Scientist: A lone lysine marks this site, on a loop just ahead of a run of acidic and aromatic residues. The target is YajD, a putative HNH nuclease from Bacillota, and the binder is a nanobody, numbered sequentially along its chain.

Target: MTTEEIRLLIANGRIDKFYNRGAWRRKSKQILKRDNNECQIHKRRGKYARARNVHHIKELKDFPEFAYDDENLEAVCIQCHNKLHPEKLERLMKKEKKFINEERW

Starting binder: QVQLVESGGGLVQAGGSLRLSCAASGFTSSIRFTYWYRQAPGKEREWVAAITGSGRSTRYADSVKGRFTISRDNAKNTVYLQMNSLKPEDTAVYYCNVFVVPQYRDSKDYWGQGTQVTVSA

A model of the two together, with the target as the first chain:
């Protein structure tokens, strides 16, 4: 997916379509293998958690040019992934939910 | 101690060129990204260009594409911004920003103090 295509998805509020593409799924598998299926956020804190997802260190909406750059990607566990994607948590909780302020730092 | 030292700013006529440098020292962790930002008087700081730590990927704001080139000399741990075909609209304080991912701490940004670029008509 080109940078211009990603910008169009961002403008239309459809970033979900980027994450569903085969190119992203292939890249995510490469990064999970590179990172030995370890959550890199936990690893930096001297802890272990199994990584299940890959996240953009610099957000896709701000740096679509870095979308597939290995240096902009790292493996993360589900807990860290949900913390990094509050929009997803907000949608899951739209039925009766606010962000938890104690998670601010 | 960690330092970012920007240099290369100055006064130049429209159509001219300048080369900015951002020299990094004292970092014990790999620099993952280096950025140039600029801020004109009365305006918000805006991103200009970015380069990865390896130099493999670069990105530019639309307003500078084709005129500015970001590059890296890993032996000197220095990032450059070559600015060609300068316009008065490029007048700003230019800031270097580095993003590091330490081995045992959360990631962090570091900022330089800025270097003034003034482009006269």
């Amino acid at each position: 997916m080109t940078t211009e295509e990603i910008r169009l998805l961002i403008a239309n509020g459809r970033i979900d379509k980027f994450y569903n593409r085969g190119a992203w799924r292939r890249k995510s598998k490469q990064i999970l293998k590179r990172d030995n299926n370890e959550c890199q956020i936990h690893k930096r804190r001297g802890k272990y958690a199994r990584a299940r997802n890959v996240h953009h260190i610099k957000e896709l909406k701000d740096f679509p040019e870095f979308a597939y750059d290995d240096e902009n990607l790292e493996a993360v566990c589900i807990q860290c992934h949900n913390k990094l994607h509050p929009e997803k948590l907000e949608r899951l909780m739209k039925k009766e939910k606010k962000f938890i302020n104690e998670e601010r730092w | 101690q960690v330092q970012l030292v920007e240099s290369g700013g100055g006064l130049v006529q429209a159509g001219g060129s300048l080369r900015l440098s951002c020299a990094a020292s004292g970092f014990t962790s790999s620099i993952r990204f280096t950025y140039w930002y600029r801020q004109a008087p009365g305006k918000e700081r805006e991103w200009v260009a970015a380069i990865t730590g390896s130099g493999r990927s670069t990105r530019y704001a639309d307003s500078v594409k084709g005129r500015f080139t970001i590059s890296r000399d890993n032996a000197k741990n220095t990032v450059y911004l070559q600015m060609n075909s300068l316009k008065p609209e490029d007048t700003a304080v230019y800031y270097c920003n580095v993003f590091v991912v330490p081995q045992y701490r959360d990631s962090k940004d570091y900022w330089g103090q800025g270097t003034q670029v003034t482009v006269s008509a």

Colleague: Every structure and effect here is computed, with nothing measured in a lab. Each mutant is compared with the parent, the best design so far.

Scientist: Categorise Y104F, in the binder's CDR3: affinity-enhancing, affinity-reducing or affinity-neutral?

Colleague: Tyr104 has no assignable contacts, since the starting binder lacks a reliable pose. The prediction is affinity-neutral, so the parent stays. Removing the hydroxyl leaves the placement uncertain.

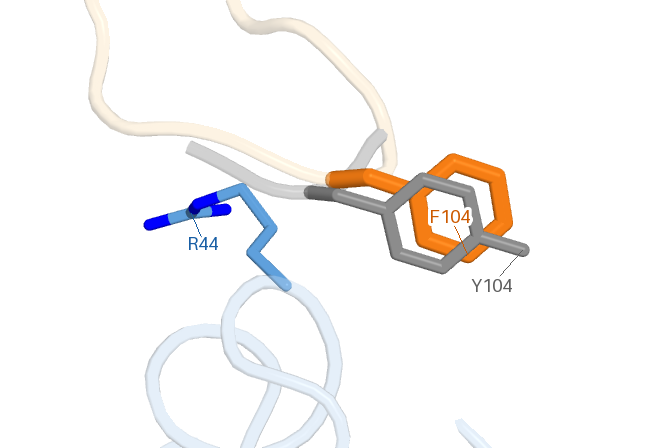
Y104F is shown with target Arg44, with the old side chain gray, the new one orange and the target blue. Dashes in these pictures mark polar contacts in a single prediction; the text follows the consensus of the predictions, so the two can differ.

Scientist: Evaluate the effect of R59L, in CDR2, on predicted affinity.

Colleague: The partners of binder Arg59 are likewise unknown. Predicted affinity decreases, and arginine stays. Neither design docks convincingly, so contacts cannot explain the drop.

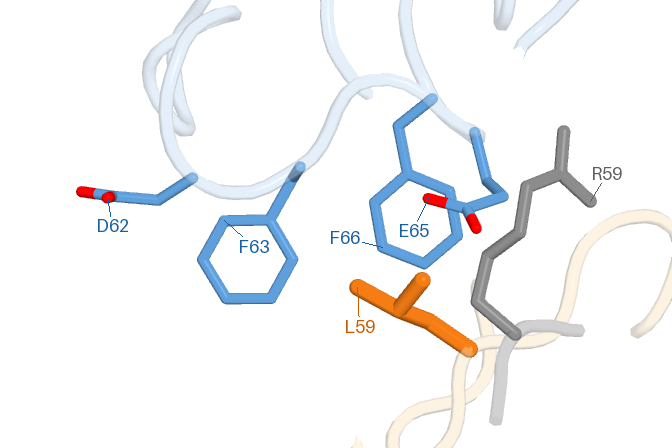
R59L is shown with target Asp62, Phe63, Glu65 and Phe66.

Scientist: G53Y, also in CDR2: good idea or bad idea for binding?

Colleague: Binder Gly53 has no side chain and no known partner. Good idea: predicted affinity rises, and this becomes the parent. A credible pose appears, although Tyr53 only grazes target Glu71. Perhaps replacing a flexible glycine steadies the loop.

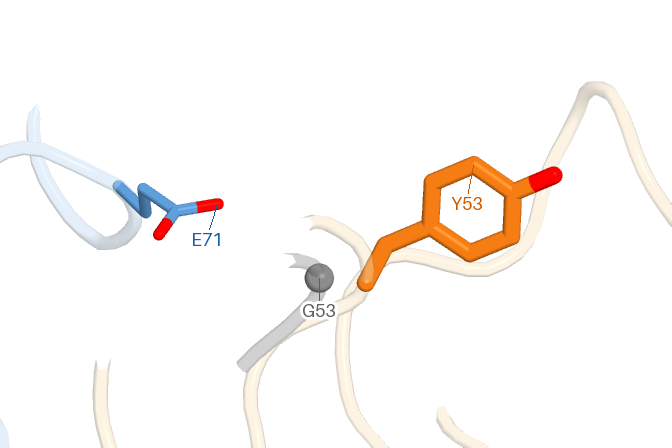
G53Y is shown with target Glu71.

Scientist: Weaker or stronger, as modelled: the binder with S107L in CDR3?

Colleague: Ser107 has no consistent contact with the target. Weaker, by prediction, so serine stays. Binder Leu107 and Phe33 now meet target Ile57, but the pose shifts. Binder Phe99 leaves Ile57, binder Ala50 leaves target Phe63, and binder Arg59 loses its salt bridge to target Asp69. The new hydrophobic packing seems to cost more than it returns.

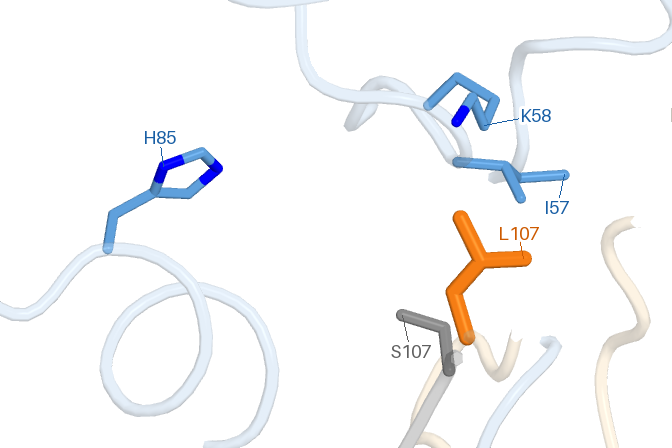
S107L is shown with target Ile57, Lys58 and His85.

Scientist: True or false: the mutant with F33L in CDR1 and T52Y in CDR2 is predicted to bind more poorly than the parent?

Colleague: Binder Phe33 rests against target Lys58, Phe66, Glu71 and Asn72, while binder Thr52 touches Phe66 and Glu71 and hydrogen-bonds to the latter. True: predicted binding is far poorer, and the pair is dropped. No reliable pose remains. Lost ring packing or crowding at position 52 could be responsible.

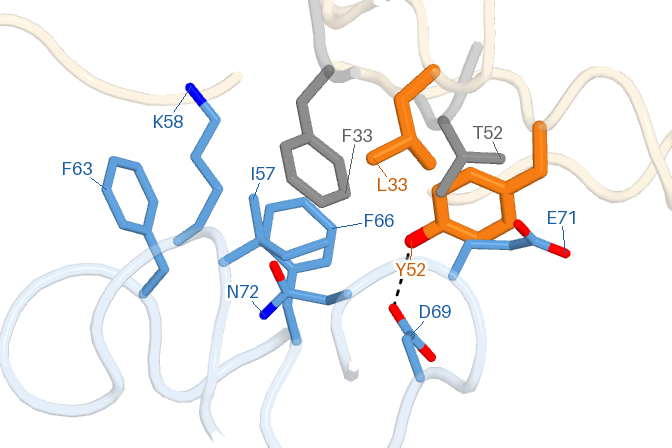
F33L and T52Y are shown with target Ile57, Lys58, Phe63, Phe66, Asp69, Glu71 and Asn72.

Scientist: How would you categorise R32Q, in CDR1, combined with T52V?

Colleague: Binder Arg32 lies near the similarly charged target Arg44, and binder Thr52 holds target Phe66 and Glu71. Strongly affinity-reducing in the prediction, so neither is kept. The docking becomes uncertain. Valine has threonine's shape without its hydrogen-bonding hydroxyl, which may matter, but the effect cannot be separated from that of R32Q.

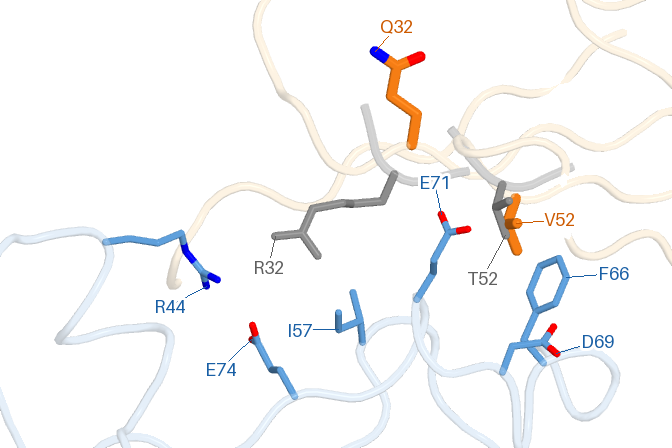
R32Q and T52V are shown with target Arg44, Ile57, Phe66, Asp69, Glu71 and Glu74.

Scientist: What do R32I and R59M together do to predicted affinity?

Colleague: Binder Arg32 neighbours target Arg44. Binder Arg59 lies against target Glu65 and Phe66, hydrogen-bonds to the Glu65 backbone and forms a salt bridge with Asp69. Computed affinity decreases sharply, and the parent stands. The mutant cannot be placed with confidence. Methionine cannot reproduce those polar links, a plausible cause, though R32I may contribute.

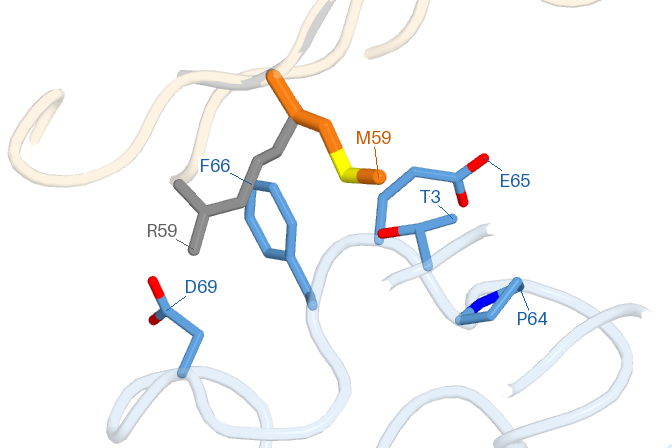
R59M is shown on the earlier design's pose, with target Thr3, Pro64, Glu65, Phe66 and Asp69.

Scientist: F33Y by itself: good idea or bad?

Colleague: Binder Phe33 sits among target Lys58, Phe66, Glu71 and Asn72. Bad idea: predicted binding drops steeply, so phenylalanine stays. One added hydroxyl is enough to unsettle the pose, suggesting that this spot lacks either room or a suitable partner for it.

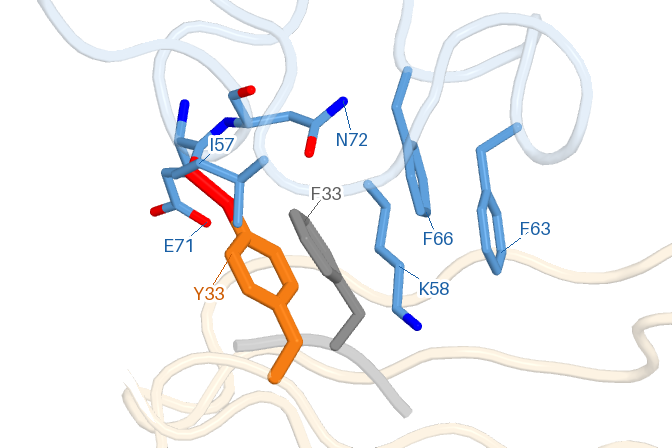
F33Y is shown with target Ile57, Lys58, Phe63, Phe66, Glu71 and Asn72.

Scientist: Is predicted binding weaker or stronger with Q103R and Y104F, both in CDR3?

Colleague: Binder Gln103 leans on target Arg44 and hydrogen-bonds to its backbone, while its own backbone bonds to target Arg45. Binder Tyr104 lies against Arg45. Stronger, as modelled, and both carry forward. Arg103 and Phe104 make the same contacts as before, leaving the gain unexplained. Y104F alone looks neutral, but in a different parent, so the credit stays with the pair.

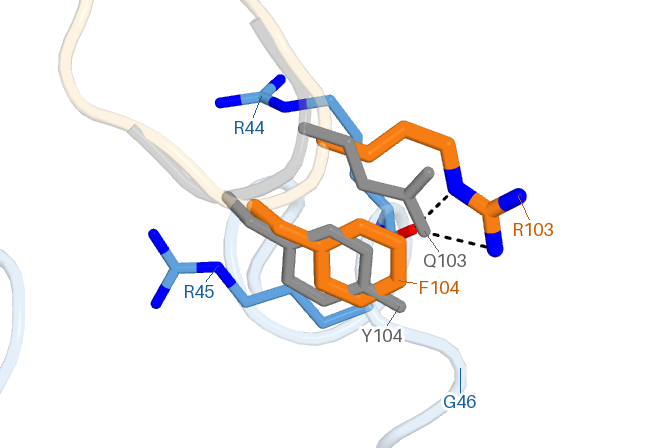
Q103R and Y104F are shown with target Arg44, Arg45 and Gly46.

Scientist: Is the mutant with Y35R, in CDR1, expected to bind more poorly than the parent, or not?

Colleague: Binder Tyr35 presses against target Lys58 and Phe63. No, the mutant is predicted to bind more strongly and becomes the parent. Arg35 keeps the Phe63 contact and hydrogen-bonds to the backbone of target Asp62, despite lying near the positive Lys58. Binder Phe33 loses touch with target Phe66. Either the new bond or the removal of a bulky ring might help.

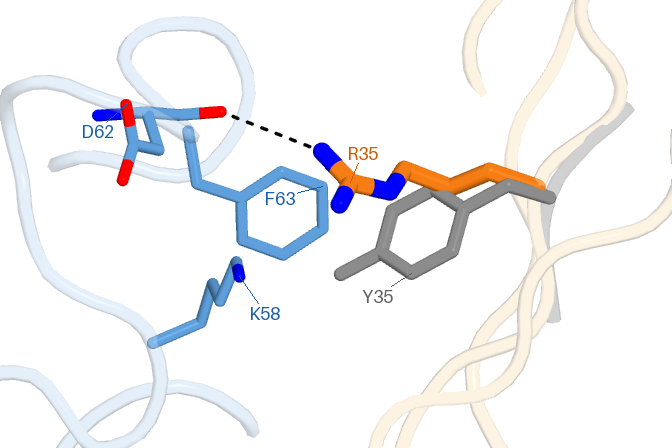
Y35R is shown with target Lys58, Asp62 and Phe63.

Scientist: Which category fits F33Y with R103E: enhancing, reducing or neutral?

Colleague: Binder Phe33 now touches target Ile57, Lys58, Phe63, Glu71 and Asn72, and binder Arg103 holds target Arg44 and Arg45. The pair is predicted to be strongly affinity-reducing and is discarded. No dependable pose survives. F33Y alone does similar damage in an earlier parent, so this says little about the charge reversal.

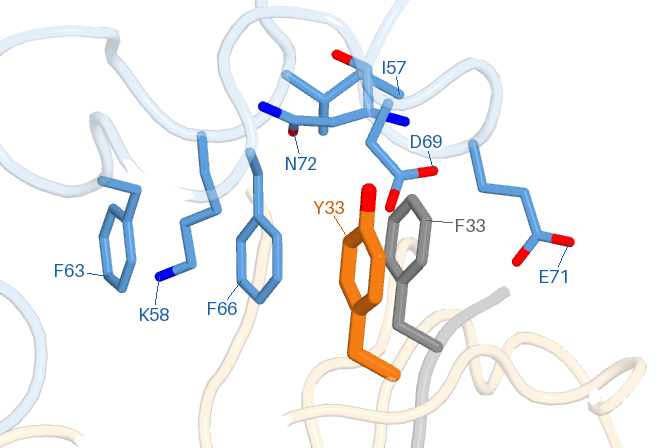
F33Y is shown with target Ile57, Lys58, Phe63, Phe66, Asp69, Glu71 and Asn72.

Scientist: Evaluate R56S with S57T, neighbours in CDR2.

Colleague: Binder Arg56 brushes target Glu71, while binder Ser57 touches target Phe66 and hydrogen-bonds to Asp69. Predicted affinity decreases greatly, so both are dropped. Ser56 gains a hydrogen bond to Glu71, and Thr57 keeps Phe66 but loses the Asp69 bond. Binder Phe33 also parts from target Ile57. Those losses may outweigh the gain, though neither mutation can be singled out.

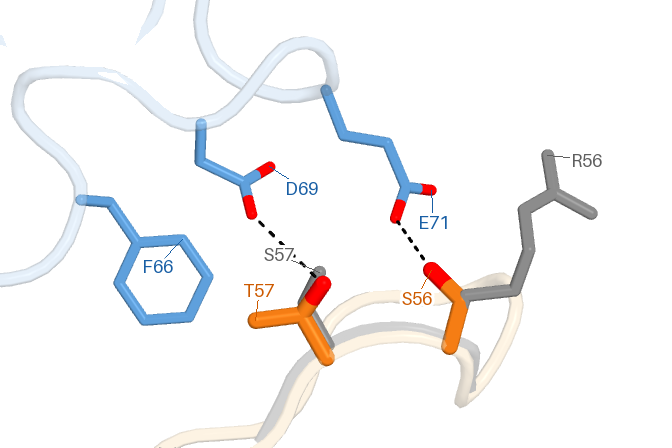
R56S and S57T are shown with target Phe66, Asp69 and Glu71.

Scientist: Is F99Y, in CDR3, a good or bad idea for binding?

Colleague: Binder Phe99 rests on target Ile57 and Lys58. Neither, really: predicted binding holds steady, and the parent stays. Tyr99 keeps both contacts and adds a hydrogen bond to the Ile57 backbone. That bond may merely repay the cost of taking the hydroxyl out of water.

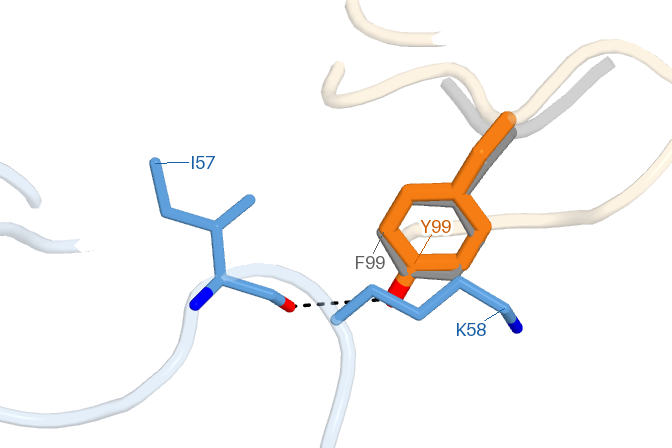
F99Y is shown with target Ile57 and Lys58.

Scientist: Is modelled binding weaker or stronger with P102S, further along CDR3?

Colleague: Binder Pro102 only skims target Arg44. Weaker in the prediction, so proline stays. Ser102 is just as marginal a contact, and binder Val101 settles against Arg44. However, binder Phe104 loses target Arg45 and binder Phe33 loses target Ile57. Proline's rigidity probably helps to position its neighbours.

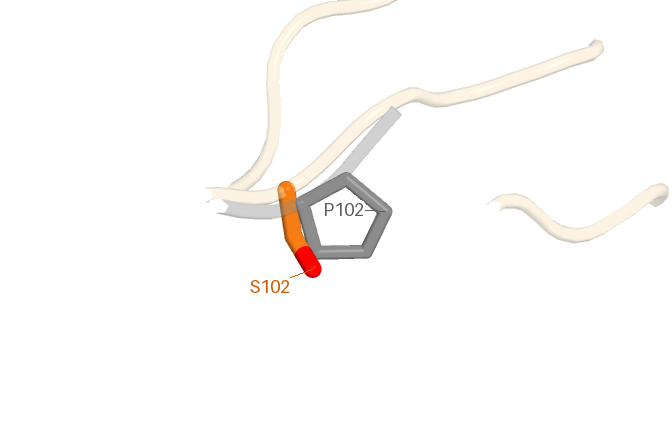
P102S is shown with no target residue close enough to draw.

Scientist: Would it be true or false to say that the R103Y mutant is predicted to bind more poorly than the parent?

Colleague: Binder Arg103 lies along target Arg44, bonding to that residue's backbone and, through its own backbone, to Arg45. True, by a large predicted margin, and arginine stays. Tyr103 still touches Arg44 but makes neither hydrogen bond. Glutamine and arginine both make them, so a flexible polar side chain seems to suit this helix better than a stiff ring.

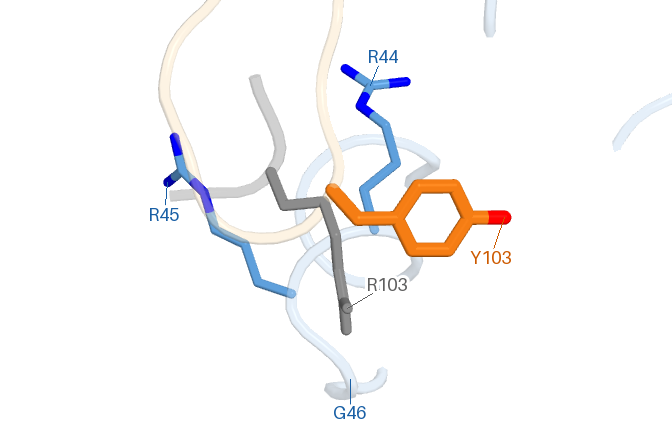
R103Y is shown with target Arg44, Arg45 and Gly46.

Scientist: Categorise V101A, in the same loop.

Colleague: Binder Val101 makes only glancing contact with target Arg44 and Ile57. Strongly affinity-reducing, as computed, so valine stays. Ala101 just reaches Ile57. Binder Arg103 loses its hold on target Arg44 and Arg45, while binder Phe104 picks up target Ile41, Cys80 and Lys83. Valine's branched bulk may brace the loop in a useful shape.

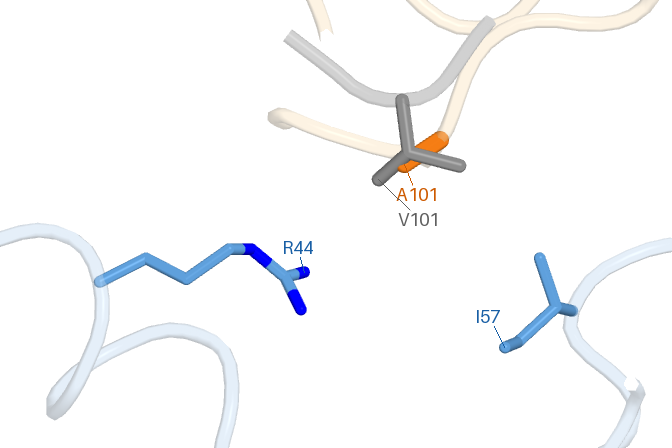
V101A is shown with target Arg44 and Ile57.

Scientist: What is the effect of R32H alone on computed affinity?

Colleague: Binder Arg32 puts its positive charge near target Arg44. Predicted affinity decreases steeply, and the parent stands. His32 meets target Ile57 and hydrogen-bonds to the backbone of target Glu71, so the contacts do not explain the loss. An apparent charge clash is evidently a poor guide here.

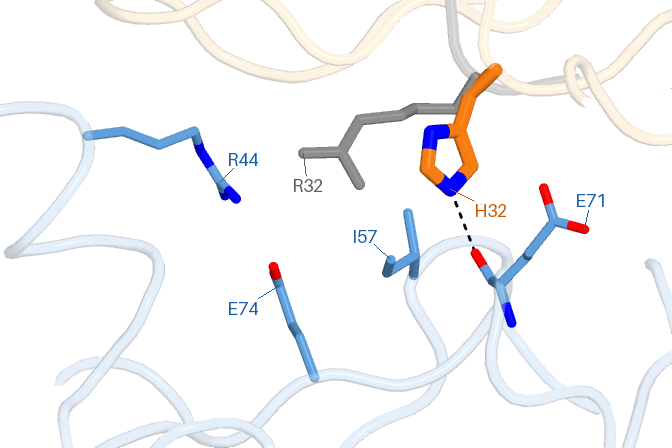
R32H is shown with target Arg44, Ile57, Glu71 and Glu74.

Scientist: R35T, in CDR1: good idea or bad?

Colleague: Binder Arg35 touches target Phe63, bonds to the Asp62 backbone and sits near Lys58. Good idea: predicted affinity rises, and the mutation is kept. Thr35 scarcely reaches Lys58 and Phe63. Binder Ser57 trades its contact with target Phe66 for a hydrogen bond to Glu71, and binder Arg103 loses its packing against target Arg44. The Asp62 bond therefore looks dispensable. Arginine outranks tyrosine and threonine outranks arginine, which may reflect relief first from a bulky ring and then from repulsion by Lys58.

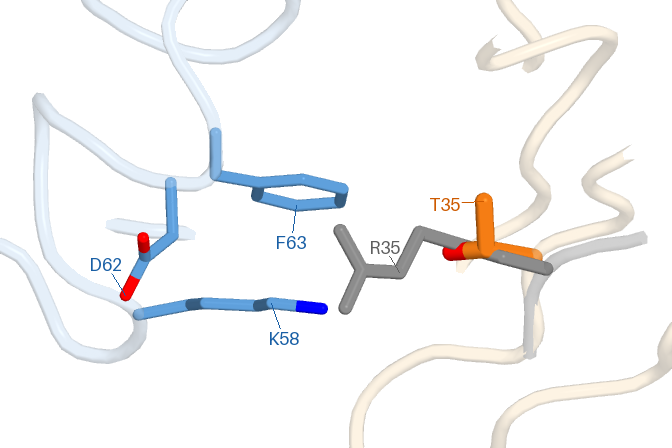
R35T is shown with target Lys58, Asp62 and Phe63.

Scientist: Which design comes out best overall?

Colleague: That last mutant, which carries Y35T, G53Y, Q103R and Y104F relative to the start. It is predicted to bind far better than the starting binder, with a confidently modelled interface.

Final binder: QVQLVESGGGLVQAGGSLRLSCAASGFTSSIRFTTWYRQAPGKEREWVAAITYSGRSTRYADSVKGRFTISRDNAKNTVYLQMNSLKPEDTAVYYCNVFVVPRFRDSKDYWGQGTQVTVSA

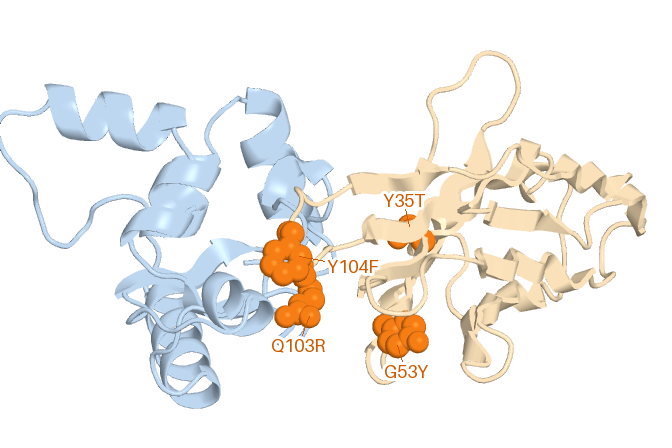
The final complex shows the target in pale blue and the binder in pale orange, with side chains that differ from the start as orange spheres.

Scientist: So what does this target want from a binder?

Colleague: The predictions favor aromatic packing around target Ile57 and Lys58. Binder Phe33 covers both and also reaches target Phe63, Glu71 and Asn72. Binder position 99 accepts phenylalanine or tyrosine, and binder Asp109 forms a salt bridge with Lys58.

Along the target's acidic loop, they favor small hydrogen-bond donors and an arginine. Binder Thr52, Ser54 and Ser57 bond to target Glu71, while binder Ser57 and Arg59 engage target Asp69. Binder Ala50 fits against target Phe63 and Phe66, and framework Trp47 against target Glu65. Several of these roles rest on modelled contacts, with no single mutation to check them.

At target Arg44 and Arg45, they favor binder Arg103 paired with Phe104, probably held in place by Val101 and Pro102. Elsewhere in the binder, they favor keeping Arg32, with tyrosine at 53 and a small, uncharged threonine at 35.

They disfavor tyrosine at 33 or 103, leucine at 107 and hydrophobic replacements for Arg59. They also argue against trimming Val101 or loosening Pro102, however little those residues touch the target.